Student: What is the starting design, and how does it sit on its target?

Tutor: It is a 94-residue helical minibinder against a zinc finger DksA/TraR C4-type domain-containing protein from Campylobacterales. Its first two helices lie against the target's helices. All structures and outcomes here are computed, and none has been checked by experiment.

Student: So the target is: MYKKEQLSIQTQLTQELAFVNAYIDKVESYSAITAPESSLGTILSEQTPSDLELKRSYVKKRKLLLFLGKLPDVKSFLCTSCKEIIDLERLLLMPKASYCTTCASN

And the binder starts as: SEAALLLSFTIGAFKTYKNNFKYLLDDADEDDEDYDEDYDEEDIYKDAIKFVEWLLELVKEIPDDEENKKAKKEFIEALEDAKEEFKEQLKKLN

Predicted structure:
Amino acid sequence: MYKKEQLSIQTQLTQELAFVNAYIDKVESYSAITAPESSLGTILSEQTPSDLELKRSYVKKRKLLLFLGKLPDVKSFLCTSCKEIIDLERLLLMPKASYCTTCASN
Amino acid sequence: SEAALLLSFTIGAFKTYKNNFKYLLDDADEDDEDYDEDYDEEDIYKDAIKFVEWLLELVKEIPDDEENKKAKKEFIEALEDAKEEFKEQLKKLN
Repeated sequence: MYKKEQLSIQTQLTQELAFVNAYIDKVESYSAITAPESSLGTILSEQTPSDLELKRSYVKKRKLLLFLGKLPDVKSFLCTSCKEIIDLERLLLMPKASYCTTCASN
Repeated sequence: SEAALLLSFTIGAFKTYKNNFKYLLDDADEDDEDYDEDYDEEDIYKDAIKFVEWLLELVKEIPDDEENKKAKKEFIEALEDAKEEFKEQLKKLN
């Protein structure tokens, strides 16, 4: 019934995971090269994305992995009212959301 | 082909999930409490098993063709191995 939608969500989740992993790998590879305790490492760390952005990336990665494992339960992804797929961005902010943005504002 | 594309997407999703699975188990770097209260390691392995079983059903429905037959067989074997690995880990928690 929802197999086409599940495959679309699978693709979107996998693509988002690839982007997040690439970002994490880039930032951590840079930090490893510059040695975290050197004076230069401190200066370069201030010029890179903040530790907050890295922490947010790991939180997002974990959420994406959780949703990928929940694909067999399509109801986790459907609006209760309109039966449309809830935007992934909304699900990442509110993992237990039962309504899409439009239906939630009614 | 449509069959080969679907198989490739499914393999990619599984590899991404399996290769990053440890991040589901590691809570040390996560303080986002929107999600953690109801979801423990046992639930993680239960969902992993359901995910692999769902992928097995999906892959078995993909039509065989000469280009993807070997890759499909090898992928089914990898999925069954992962399912047994997850079941063994779940058993250790109980």

What about the binder changes Tyr17Ile, Asp26Tyr and Phe51Trp?

Tutor: Tyr17 in helix 1 and Phe51 in helix 2 both rest on the target's Leu68 and Gly69, while loop residue Asp26 grazes its Arg62. This candidate scores far below the start, with no reliable placement. Reshaping both aromatics may spoil their shared fit.

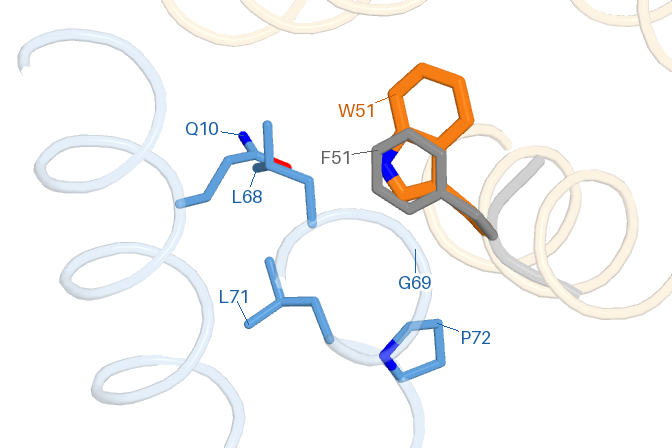
Phe51Trp near Leu68 and Gly69, with the old side chain gray, the new one orange and target residues blue. Only one of the repeated predictions is pictured each time, with dashes for its possible hydrogen bonds; the text goes by what most predictions agree on, which may be fewer bonds.

Student: And Tyr35Ile with Phe51Glu?

Tutor: Loop residue Tyr35 brushes the target's Leu66, and Phe51 covers Leu68 and Gly69. The score hardly moves, so the start remains the incumbent. Ile35 skims Arg62 and Glu51 skims Leu68 through Pro72; a new hydrogen bond from binder Trp54 to Gln6 may offset the lost packing.

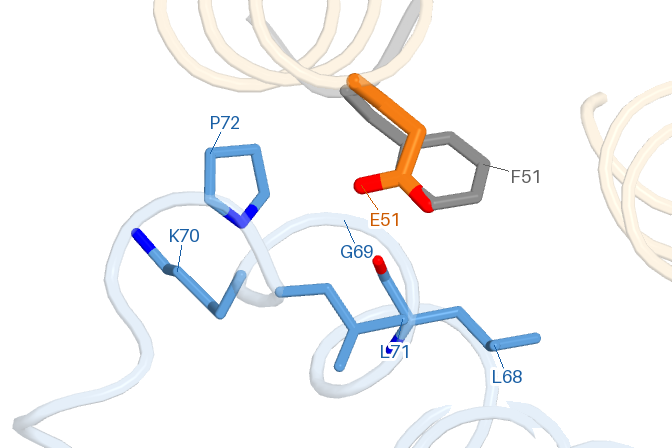
Phe51Glu beside target residues Leu68 through Pro72.

Student: Suppose Phe51Glu comes with Leu24Phe and Glu30Val?

Tutor: Leu24, in helix 1, packs against the target's Leu65 and Leu66, and its backbone hydrogen-bonds to Arg62. Glu30 has no lasting partner. The combination is computed to be strongly unfavorable, and no dependable pose emerges. Since Glu51 was tolerated before, crowding at 24 is a plausible cause.

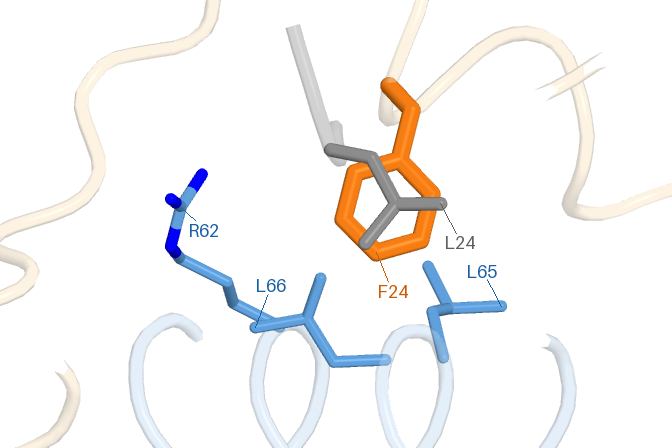
Leu24Phe near the target's Arg62, Leu65 and Leu66.

Student: How do Phe9Trp, Tyr17Leu and Glu30Tyr fare?

Tutor: Phe9, in helix 1, lightly touches the target's Gln10 and Thr11; Tyr17 lies on Leu68 and Gly69, and Glu30 is free. The candidate scores far below the incumbent, its position again uncertain. Both candidates lacking Tyr17 lose their pose, suggesting its ring matters, though neither isolates it.

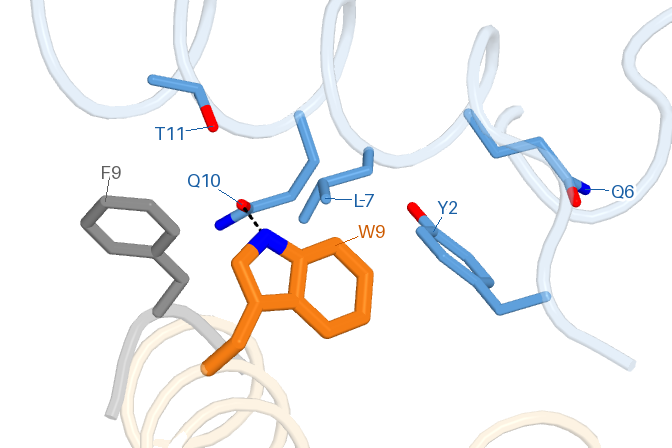
Phe9Trp near the target's Leu7, Gln10 and Thr11.

Student: What happens with Thr16Ile and Tyr23Phe?

Tutor: Both are in helix 1, Thr16 against the target's Leu17 and Tyr23 against Tyr58 and Lys61. The modelled interaction gets stronger, making this the incumbent. Ile16 also reaches Thr14, and Phe23 adds Arg62 and Leu65. Shedding hydroxyls probably suits a surface of leucines and long side-chain stems, but the credit is shared.

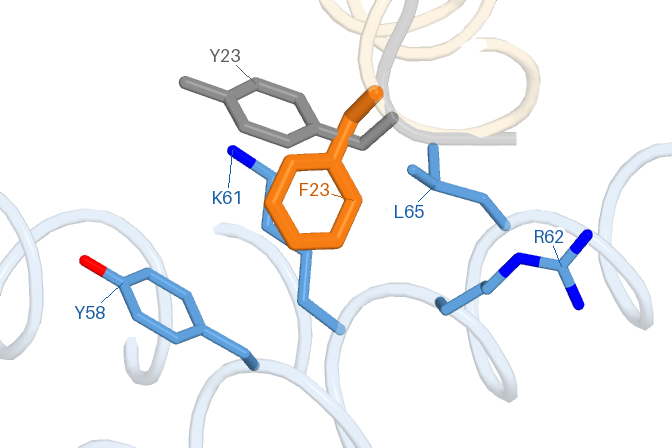
Tyr23Phe among the target's Tyr58, Lys61, Arg62 and Leu65.

Student: What of Ala13Leu, Phe23Leu and Asp32Pro?

Tutor: Ala13 in helix 1 meets the target's Gln10, Phe23 fills the patch just described, and loop residue Asp32 touches Val59. They score level with the incumbent, which stays. Leu13 adds Leu68 and Leu23 keeps the ring's partners, while Pro32 and Ile16 lose their packing. Position 23 seems to need nonpolar bulk more than aromaticity.

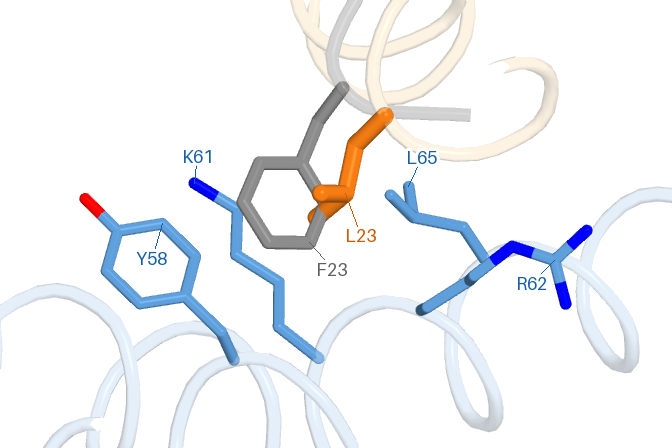
Phe23Leu with the target's Tyr58, Lys61, Arg62 and Leu65.

Student: And Ile16Leu, Asp27Phe and Leu58Met?

Tutor: Ile16 contacts the target's Thr14 and Leu17, loop residue Asp27 has no steady partner, and Leu58 in helix 2 meets Met1 and Tyr2. The result is about even, so nothing carries forward. Leu16 swaps Thr14 for Ala18, and Phe27 gains Tyr58, Val59 and Arg62. Met58 disengages and Leu24 loses its hydrogen bond, perhaps cancelling the gain.

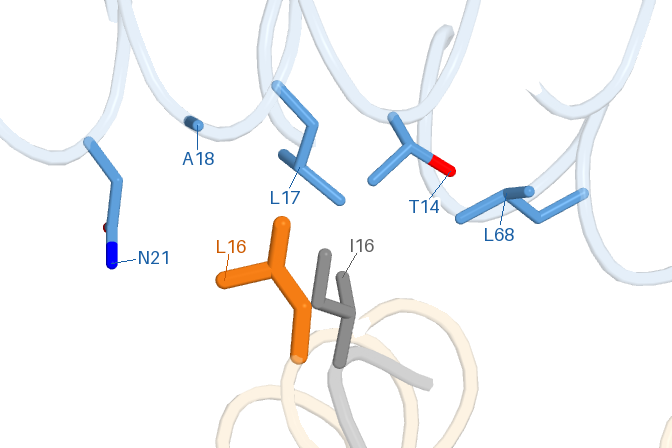
Ile16Leu near the target's Thr14, Leu17 and Ala18.

Student: How about Ala13Gln, Asn20Asp and Phe23Ser?

Tutor: Asn20, in helix 1 between Ala13 and Phe23, hydrogen-bonds to the target's Lys61 and packs there and on Leu65. Ala13 touches Gln10, and Phe23 spans Tyr58 to Leu65. The modelled interaction gets much weaker. The pose shifts, Gln13 adds Thr14 and Asp20 forms a salt bridge with Lys61, but Ser23 scarcely reaches the target. The charge pair probably cannot replace the lost packing.

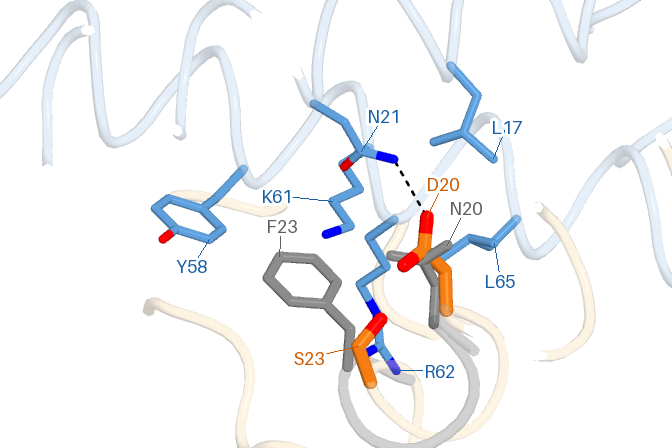
Asn20Asp and Phe23Ser near the target's Asn21, Tyr58, Lys61 and Leu65.

Student: What do Asp47Phe and Phe51Tyr do?

Tutor: In helix 2, Asp47 forms a salt bridge with the target's Lys70, and Phe51 now lies on Leu68, Gly69 and Pro72. The score is essentially unchanged, and the incumbent holds. Tyr51 hydrogen-bonds to Gln10 and adds Leu71, while Phe47 merely packs on Lys70, possibly trading one benefit for another.

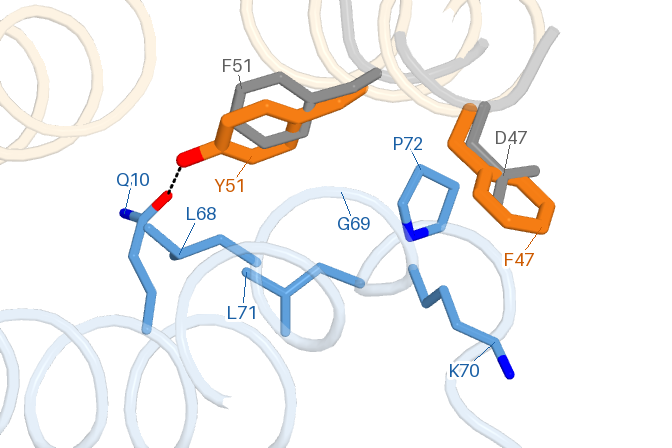
Phe51Tyr and Asp47Phe near the target's Gln10, Leu68 and Lys70.

Student: And Phe51Tyr with Asp29Glu?

Tutor: Loop residue Asp29 grazes the target's Lys55, and Phe51 sits as before. This is computed to be neutral too, and is not kept. Glu29 reaches Val59 and Tyr51 again bonds to Gln10, but binder Phe9 and Ile16 lose some packing. That bond alone does not appear to ensure a gain.

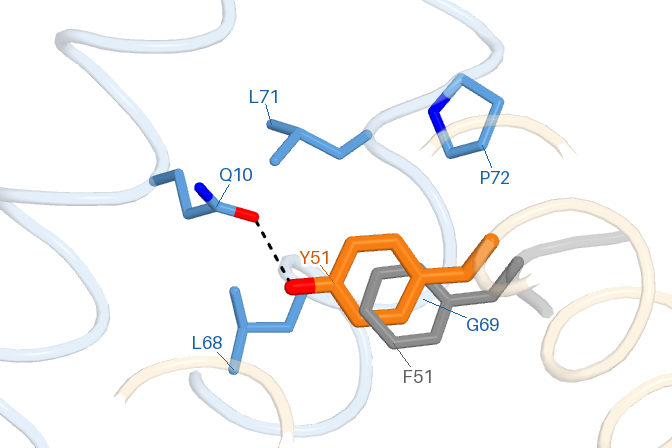
Phe51Tyr with the target's Gln10, Gly69, Leu71 and Pro72.

Student: Where do Ala13Gly and Leu24Arg lead?

Tutor: Ala13 rests on the target's Gln10, and Leu24 on Leu65 and Leu66 with its backbone bond to Arg62. The pair scores below the incumbent. Neither new residue keeps a steady contact. Glycine may loosen the helix, and arginine likely suits neither the leucines nor the positive Arg62.

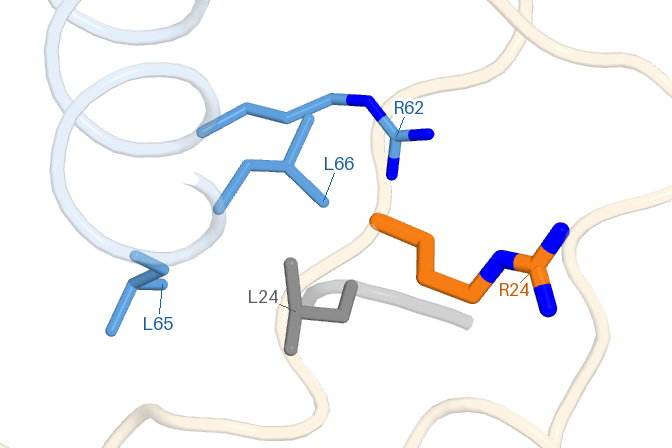
Leu24Arg near the target's Arg62, Leu65 and Leu66.

Student: What about Phe9Trp, Asp47Lys and Phe51Leu?

Tutor: Phe9 now contacts the target's Tyr2, Leu7, Gln10 and Thr11, Asp47 pairs with Lys70, and Phe51 covers Leu68, Gly69 and Pro72. The set is computed to be very unfavorable. Trp9 hydrogen-bonds to Thr11 but loses Tyr2, Leu51 retains only Pro72, and Lys47 just brushes Gly69. Repulsion from Lys70 may compound the thinner packing.

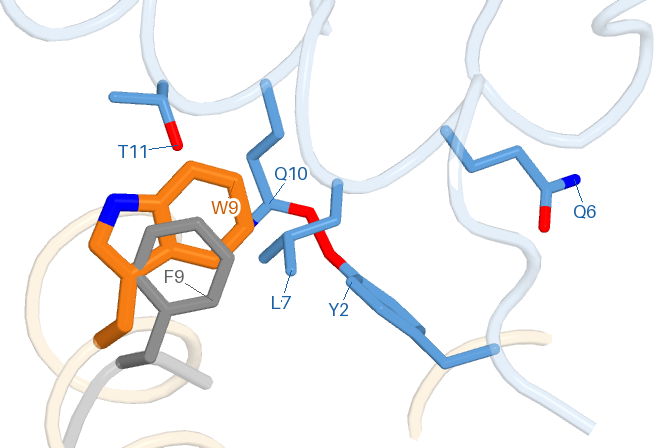
Phe9Trp near the target's Tyr2, Leu7, Gln10 and Thr11.

Student: And Phe9Gln, Tyr39Glu and Phe51Tyr?

Tutor: Phe9 and Phe51 have those same partners, and loop residue Tyr39 leans on the target's Leu66. This candidate scores above the incumbent and replaces it. Gln9 only skims Thr11, Glu39 keeps Leu66 and adds a salt bridge to Lys70, and Tyr51 bonds to Gln10. Earlier Tyr51 candidates only tied, so the new charge pair or the change at 9 probably contributes.

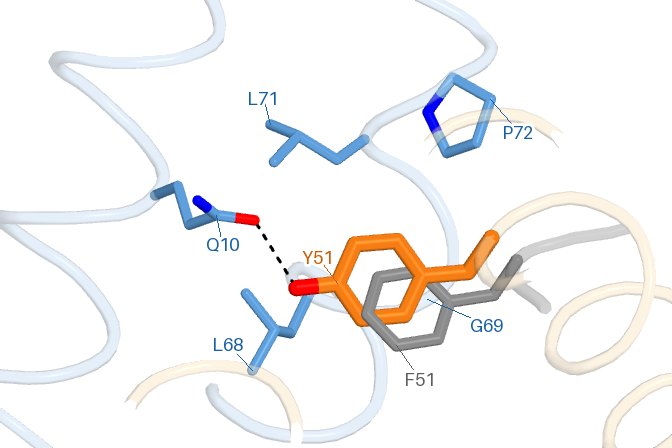
Phe51Tyr near the target's Gln10, Leu68, Gly69, Leu71 and Pro72.

Student: What comes of Gly12Ala and Gln89Glu?

Tutor: Neither Gly12 in helix 1 nor Gln89 in helix 3 steadily touches the target. The modelled interaction stays much the same, as does the incumbent. Ala12 just reaches the target's Thr14 and Glu89 stays clear, so both are probably too peripheral to matter.

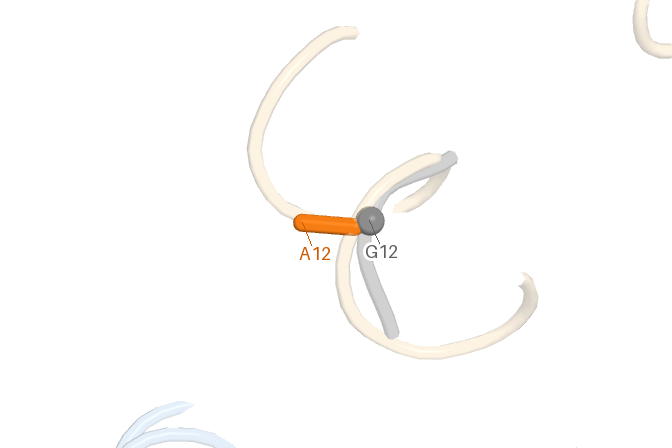
Gly12Ala, with no target residue near enough to draw.

Student: How do Ile16Phe and Leu24Trp turn out?

Tutor: Ile16 packs against the target's Thr14 and Leu17, and Leu24 against Arg62, Leu65 and Leu66. The modelled interaction weakens sharply. Phe16 trades Leu17 for Ala18; Trp24 keeps its neighbors but loses the backbone bond to Arg62. The rings may be too bulky for these sites.

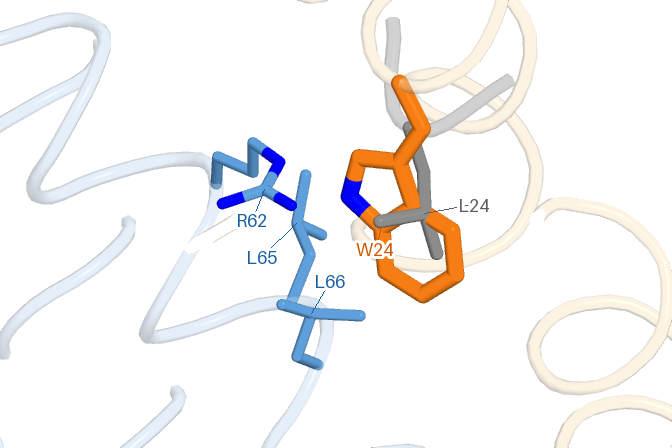
Leu24Trp against the target's Arg62, Leu65 and Leu66.

Student: And Thr10Ser, Glu37Asp and Glu67Asp?

Tutor: Thr10 in helix 1 grazes the target's Gln10; in loops, Glu37 touches Pro95 and Glu67 has no partner. The candidate scores alongside the incumbent without displacing it. Ser10 hydrogen-bonds to Gln10 and Asp37 forms a salt bridge with Lys96, while Tyr51 loses Gly69. The contacts don't clearly explain the tie.

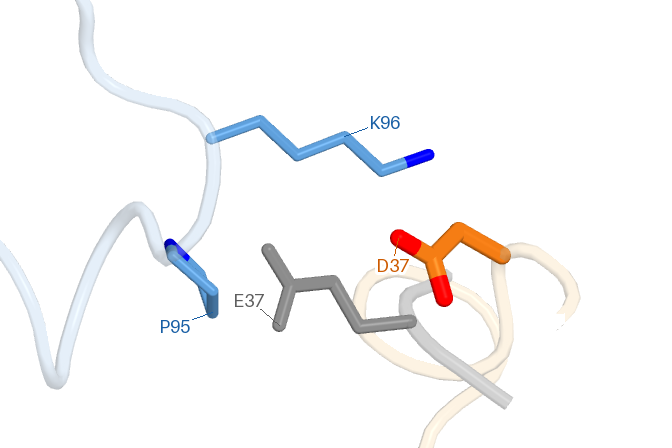
Glu37Asp near the target's Pro95 and Lys96.

Student: Which design is best overall?

Tutor: The one carrying Thr16Ile, Tyr23Phe, Phe9Gln, Tyr39Glu and Phe51Tyr. It scores far above the start, with a confidently predicted interface.

Its sequence is: SEAALLLSQTIGAFKIYKNNFKFLLDDADEDDEDYDEDEDEEDIYKDAIKYVEWLLELVKEIPDDEENKKAKKEFIEALEDAKEEFKEQLKKLN

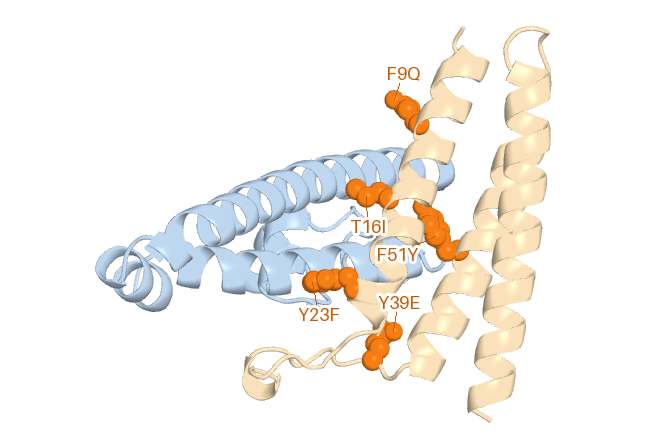
The final complex, with the target pale blue, the binder pale orange and side chains differing from the start as orange spheres.

Student: So what does this target want from a binder?

Tutor: The predictions favor nonpolar packing along helix 1: Ile or Leu at 16 against the target's Leu17, Phe or Leu at 23 against Tyr58 through Leu65, and Leu24 on Leu65 and Leu66. Binder Tyr17, Tyr51 and Trp54 cover the target's Leu68 to Pro72 region. Polar partners complete the interface: Asn20 for the target's Lys61, Tyr51's hydroxyl for Gln10, acidic Glu39 and Asp47 for Lys70, and Glu61 for Lys3.

They argue against replacing Tyr17, large rings or arginine at 24, a ring at 16, a small polar residue at 23, tryptophan at 9 and a positive charge at 47. Those changes all came in combinations, so each warning is an inference.